# Tuning a minibinder against a Nocardioidaceae metallopeptidase family protein

The target is a metallopeptidase family protein from a Nocardioidaceae bacterium, and the sequence used here may be just one of its domains.

Target sequence: MLPGPLSPDARAAGPTSREEFDELVLSLVDRLGGRLEAELADVEFGTEDVPQVPTDWIDEPVPFGSHVRAGNRTPARIVLFRRPIEARTNTRLERAALVNEVLVEHIADLLGRDPAEIDP

Starting binder, 69 residues: SSSYNYYVIYELLFEVYRGGKLVGTFHVRADEDAELDDIYDAILSFYEDDPEYYKVEVVSVERIFKRRR

Backbone model:
């Protein structure tokens, strides 16, 4: 079974925190996409449980997300990291606020705009 | 629940080691129905020696949201 897949047997036990995190991220991406449909049409969004950091990433903060700019026939992509975000937040409201902030930060950087232009 | 149906595509990065030395990397794109053992078997099929000589490690699992349409 793939790391993180949703099989029928796993879903019979109820949603995992991974499934809940993904749904939260997706809901916020949909909200932002309603305002920025054309600008985000070619941007991919995703999640990963833990960031991949260089082995010398000892004294640096663990990131909440990352992005890759569009390249040779590849779309731009924003990925949010579940474990760091969940570790920083205690309530669903706090978690949604942090996820939104991370999305806005990375979208603003990709589009070359102020964060206030992304989510006023 | 979202106003759009989405599905997830997994983008996986594997590293293959032999005797502690990195001998290959594989980017694999899979849907939610794929089995990890099948992917391991496919990766190992690129090598001629006994599969027991190799250690395949998954080092990245990205879940990419795609719209159903």
């Amino acid at each position: 079974m793939l790391p993180g897949p949703l099989s029928p047997d796993a879903r019979a036990a109820g949603p995992t925190s991974r499934e809940e995190f993904d749904e939260l991220v997706l809901s916020l991406v949909d909200r932002l996409g309603g305002r920025l449909e054309a600008e985000l049409a070619d941007v991919e969004f995703g999640t990963e449980d833990v960031p991949q950091v260089p082995t010398d990433w000892i004294d640096e903060p663990v990131p909440f997300g990352s992005h890759v700019r569009a390249g040779n026939r590849t779309p731009a992509r924003i990925v949010l990291f579940r474990r760091p975000i969940e570790a920083r937040t205690n309530t669903r409201l706090e978690r949604a606020a942090l996820v939104n902030e991370v999305l806005v930060e990375h979208i603003a950087d990709l589009l070359g705009r102020d964060p206030a232009e992304i989510d006023p | 629940s979202s106003s759009y149906n989405y599905y997830v595509i997994y983008e996986l990065l594997f590293e293959v080691y032999r005797g502690g030395k990195l001998v290959g990397t594989f980017h694999v794109r899979a849907d939610e129905d794929a089995e990890l053992d099948d992917i391991y078997d496919a990766i190992l099929s690129f090598y001629e020696d006994d599969p027991e000589y190799y250690k395949v490690e998954v080092v990245s699992v990205e879940r990419i949201f795609k719209r159903r349409r």

The target's site includes an acid-rich helix (R18 to D30, with L26 among its nonpolar residues), a strand (E44 to E48), nearby R77 and V79, and loop residues P5, L6, D49 and Q52. No experiment stands behind these structures or outcomes; both are computed predictions.

Each step changes the running best binder and is compared with it. When changes come together, the outcome belongs to the pair.

## Step 1: A34L/F65R

Should A34L/F65R be avoided?

Result: Yes, predicted binding drops sharply. The variant has no reliable docked position. In the starting binder, loop residue A34 only grazes target L2, while F65, on strand 3, lies against target D22, L26, F45, G46 and T47 and pairs its backbone with F45. Putting a charge in that partly nonpolar spot is the likelier problem, though A34L may contribute. The starting design stays.

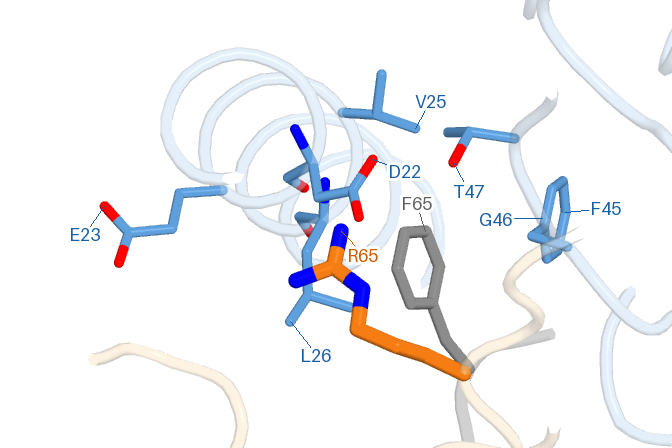
F65R laid onto the earlier pose near target D22, L26 and F45, with the old side chain gray, the new one orange and target residues blue. These views use one predicted model apiece and draw its polar contacts as dashes; only those that persist from model to model count as bonds in the text.

## Step 2: Y6S/R63K

Is Y6S/R63K worth synthesizing for tighter binding?

Result: No, it is predicted to bind far worse. Again the model cannot place the binder with confidence. Y6, on strand 1, covers target L26 and D30 and hydrogen-bonds to D30. R63, on strand 3, forms salt bridges with target D22 and D49 and hydrogen bonds with T47. Serine lacks the ring, and lysine keeps the charge but offers fewer hydrogen-bond donors; either loss could matter. Neither change is kept.

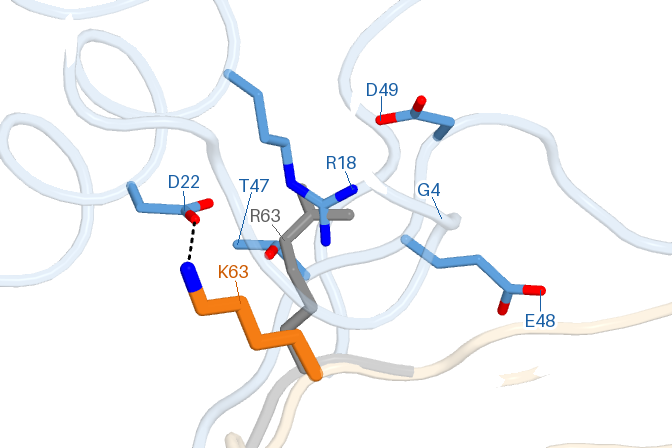
R63K beside target R18, D22, T47 and D49.

## Step 3: Y10I/V61L

What does Y10I/V61L do to affinity for the target?

Result: It leaves predicted affinity about unchanged. On strand 1, I10 gives up the contact Y10 makes with target L2. On strand 3, L61 retains the backbone hydrogen bond to target E48, which needs no particular side chain. Binder R63 also loses its salt bridge to target D49, at no evident net cost. The starting design remains the running best.

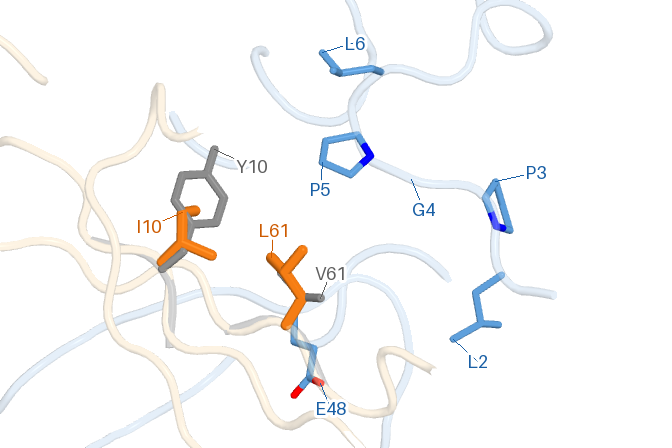
V61L and Y10I near target L2, P5, L6 and E48.

## Step 4: L13S/V61H

Should L13S/V61H be avoided?

Result: Yes, modelled binding drops. L13, on strand 1, just brushes target Q52, and S13 makes no lasting contact. H61 keeps the backbone bond to target E48, but the binder shifts and its S2 and Y6 both lose their hydrogen bonds to target D30. These polar replacements may therefore act indirectly, through the pose. They are discarded.

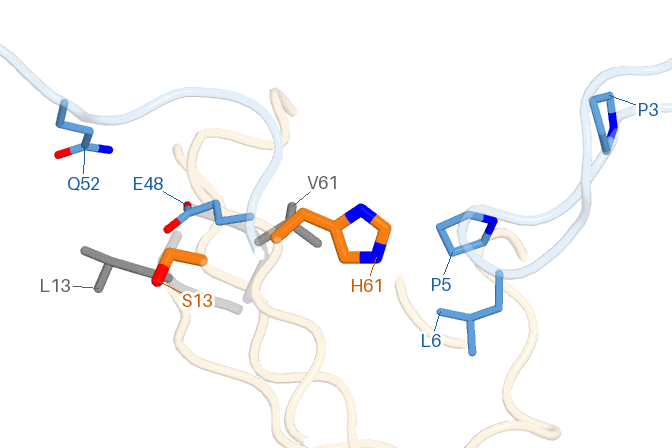
V61H and L13S near target P5, E48 and Q52.

## Step 5: S2V/K66H

Is S2V/K66H worth making if the goal is a tighter binder?

Result: Yes, it is predicted to bind better. In the binder's N-terminal loop, S2 hydrogen-bonds to target D30; in the shifted pose, V2 rests on target D22, E23 and L26 instead. On strand 3, H66 trades the K66 salt bridge with target E44 for a faint touch. Nonpolar packing on the helix plausibly outweighs two lost polar bonds, although neither change is tested alone. This becomes the running best.

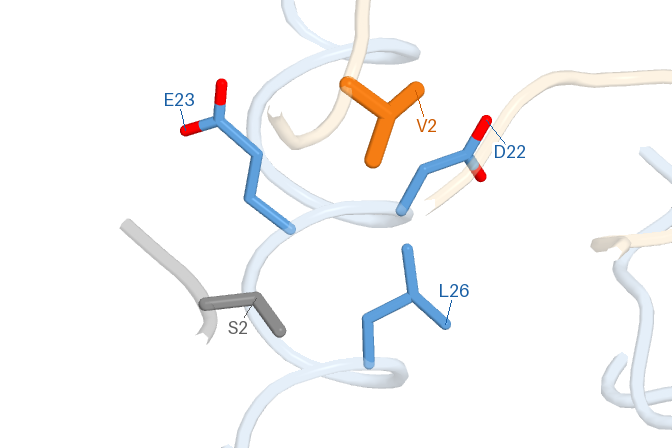
S2V, with the old binder laid onto the new pose, by target D22, E23 and L26.

## Step 6: Y6R/R63D

How does Y6R/R63D affect affinity?

Result: It lowers predicted affinity greatly. No dependable pose emerges. R6 removes the ring that covers target L26, and D63 puts a negative charge where arginine pairs with target D22 and D49. Repulsion is a reasonable guess, but step 2 fares as badly with the charge preserved, so losing the tyrosine or the arginine itself may be enough. The pair is dropped.

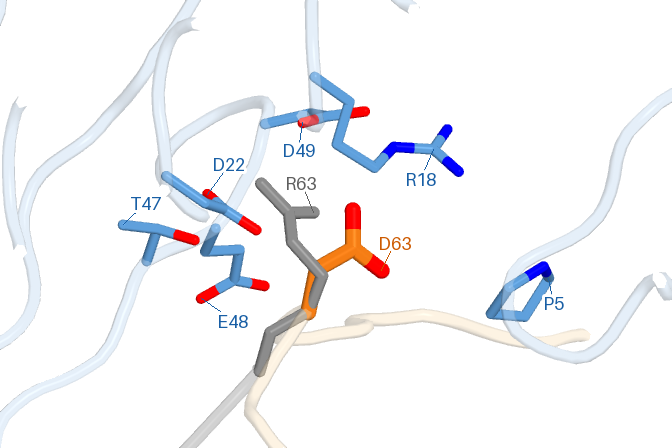
R63D laid onto the earlier pose near target R18, D22, T47 and D49.

## Step 7: V61A/F65L

Should V61A/F65L be avoided?

Result: Not necessarily; it is predicted to be neutral. The pose shifts, and A61 touches target P3 rather than P5 while keeping its backbone bond to E48. L65 holds the backbone pairing with target F45 and sits against D22, V25 and L26. Alongside step 1, this suggests that position 65 suits a nonpolar side chain but need not be aromatic. The running best stands.

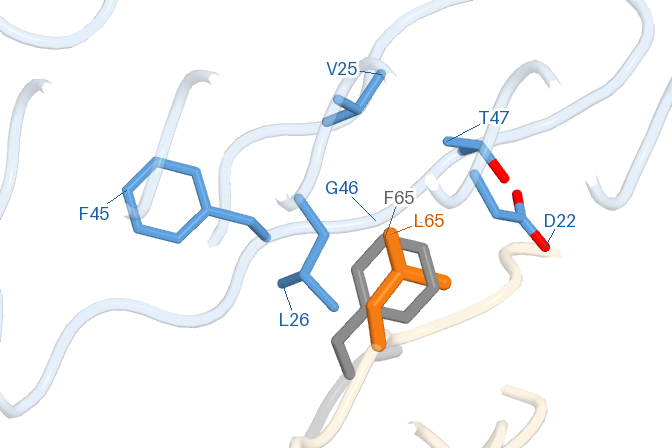
F65L among target D22, V25, L26 and F45.

## Step 8: S3L

Is S3L worth synthesizing for tighter binding?

Result: Yes, predicted binding improves. S3, in the N-terminal loop, scarcely reaches target L26, whereas L3 spreads over target E19, D22 and E23. Binder S1 also gains a hydrogen bond to target E23. Acidic side chains have nonpolar carbons below their charged tips, which probably give leucine a surface to lean on. This single change joins the running best.

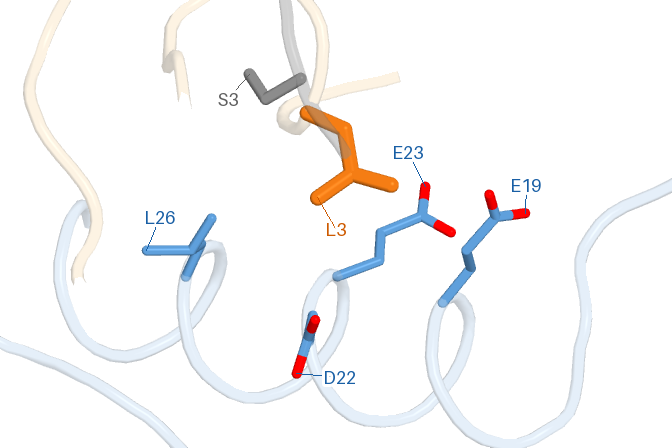
S3L against target E19, D22, E23 and L26.

## Step 9: Y10A/R63Q

What does Y10A/R63Q do to affinity?

Result: It lowers computed affinity by a wide margin. Y10 now rests on target L6, while A10 only skims L2. Q63 keeps the backbone pairing with target T47 but loses the salt bridge to D22 and the packing on R18. Since Y10I is tolerated in step 3, the arginine is the stronger suspect, though alanine removes more bulk than isoleucine does. Neither change is kept.

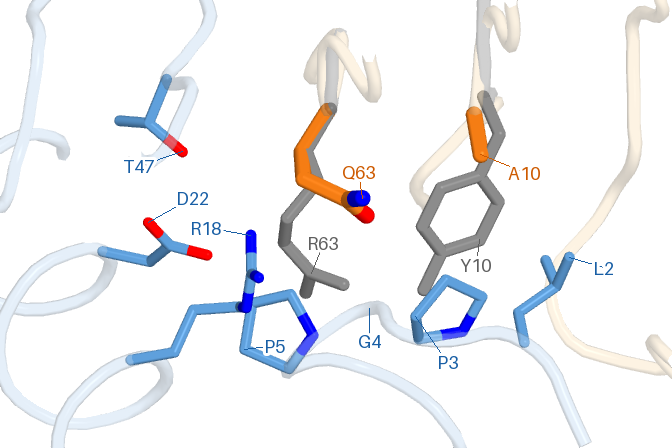
R63Q and Y10A near target L2, R18, D22 and T47.

## Step 10: D37G/E62D

Should D37G/E62D be avoided?

Result: Yes, expected binding falls steeply. On strand 3, the shorter D62 loses the E62 salt bridge to target R77 yet stays near the like charge of target E48. Binder V59 and S60 lose hydrogen bonds to target Q52 and E48, respectively. Position 37 has no stable target contact either way, but glycine could weaken the binder's helix there. The running best is unchanged.

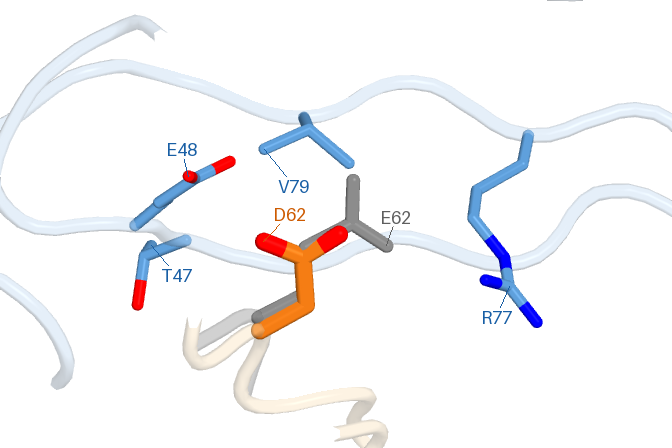
E62D near target E48, R77 and V79.

## Step 11: Y40I/E62K

Is Y40I/E62K worth making for a tighter binder?

Result: Yes, the prediction favors it. K62 also gives up the bridge to target R77, but it turns the repulsion with target E48 into a salt bridge and reaches V79. That charge match is the likely explanation. Position 40, in the binder's helix, stays clear of the target, though an indirect effect is possible. Both changes enter the running best.

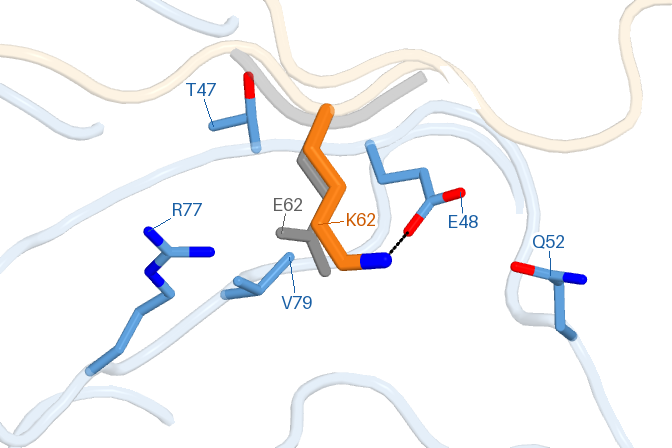
E62K near target E48, R77 and V79.

## Step 12: E35D

How does E35D affect affinity?

Result: Predicted affinity stays about the same. Loop residue E35 makes only glancing contact with target L6, and D35 makes none that persists, so there seems to be little to lose. The change is not carried forward.

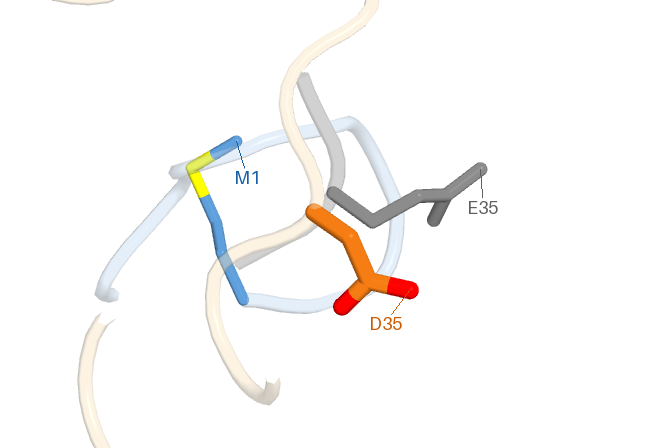
E35D near target M1.

## Step 13: Y53D

Should Y53D be avoided?

Result: Not necessarily; it looks neutral in the model. Neither side chain at this loop position engages the target, which probably explains why so different a residue is tolerated. The running best keeps Y53.

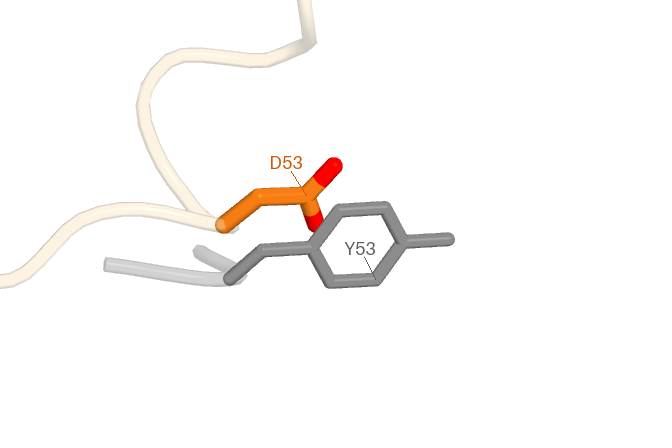
Y53D, with no target residue close enough to be drawn.

## Step 14: R67A

Is R67A worth synthesizing for tighter binding?

Result: No, it is predicted to bind worse. R67, on strand 3, forms a salt bridge with target D30, and alanine has neither the reach nor the charge to replace it. Because the change comes alone, it is good evidence that this pairing helps. R67 stays.

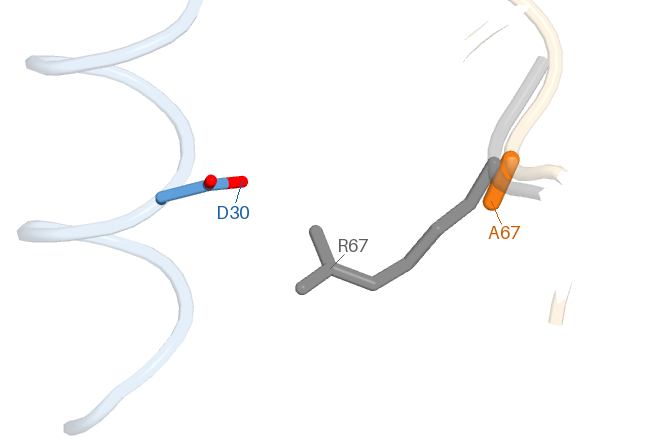
R67A beside target D30.

## Step 15: Y6W/E11K

What does Y6W/E11K do to affinity?

Result: It lowers predicted affinity. W6 preserves the packing on target L26 and D30 and the hydrogen bond to D30, and adds contact with V29. On strand 1, K11 replaces the E11 salt bridge to target R77 with two positive charges side by side. That reversal is the likelier cause, but tryptophan is not tested separately. The pair is set aside.

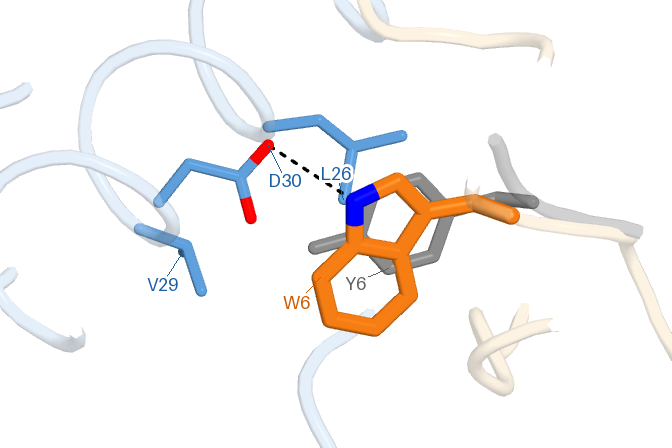
Y6W against target L26, V29 and D30.

## Step 16: L12M

Should L12M be avoided?

Result: Not necessarily; modelled binding is much the same. This strand 1 position has no regular target contact with either residue, and methionine is a similarly sized nonpolar substitute. The running best keeps L12.

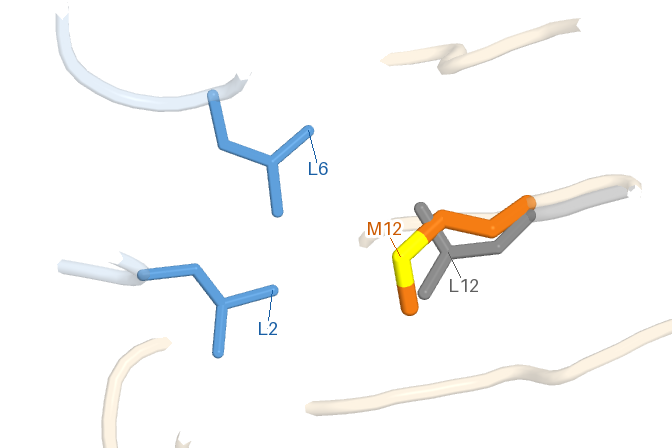
L12M near target L2 and L6.

## Step 17: L3S/K62R

Is L3S/K62R worth making for a tighter binder?

Result: No, predicted binding weakens. S3 gives up the leucine's packing on target E19, D22 and E23, and binder S1 loses its bond to target E23. R62 keeps the salt bridge to target E48 and the contact with V79, but comes close to the positive R77. Undoing step 8 could account for the drop, and that repulsion may add to it. Neither change is kept.

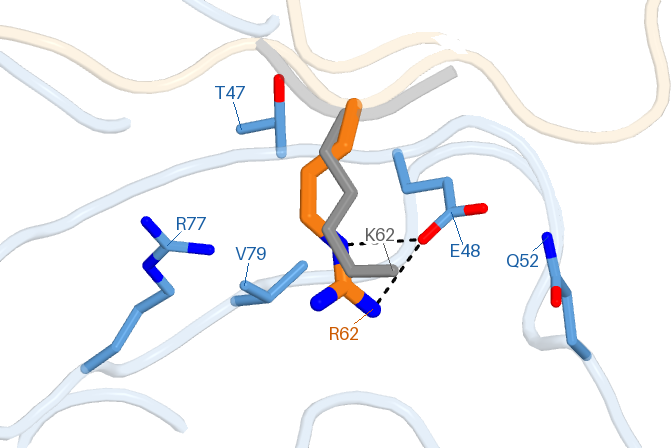
K62R near target E48, R77 and V79.

## The overall best design

The best design comes from step 11 and carries S2V, S3L, Y40I, E62K and K66H. It is predicted to bind far better than the starting design, with a confidently modelled interface.

Final sequence: SVLYNYYVIYELLFEVYRGGKLVGTFHVRADEDAELDDIIDAILSFYEDDPEYYKVEVVSVKRIFHRRR

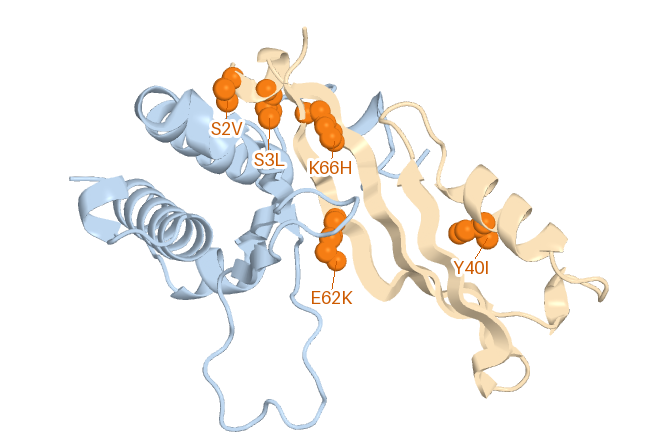
The final complex, with the target pale blue, the binder pale orange and side chains that differ from the start as orange spheres.

## What this target wants from a binder

The predictions favor a binder strand that pairs its backbone with target F45 and T47, through positions 65 and 63. Position 65 suits a nonpolar side chain, phenylalanine or leucine. Arginine is favored at 63, bridging target D22 and D49; every replacement fares far worse, though always alongside another change.

Along the target helix, the predictions favor nonpolar residues at binder positions 2 and 3, with the clearest evidence for L3, and an aromatic residue at 6 over target L26 and D30. They also favor matched charges: binder R67 with target D30, binder K62 with target E48, and binder E11 with target R77.

They argue against charge at 65, small side chains at 3 or 67, an acid at 62, and a positive residue at 11. Binder positions 12, 35 and 53 tolerate the changes tried but offer no predicted gain.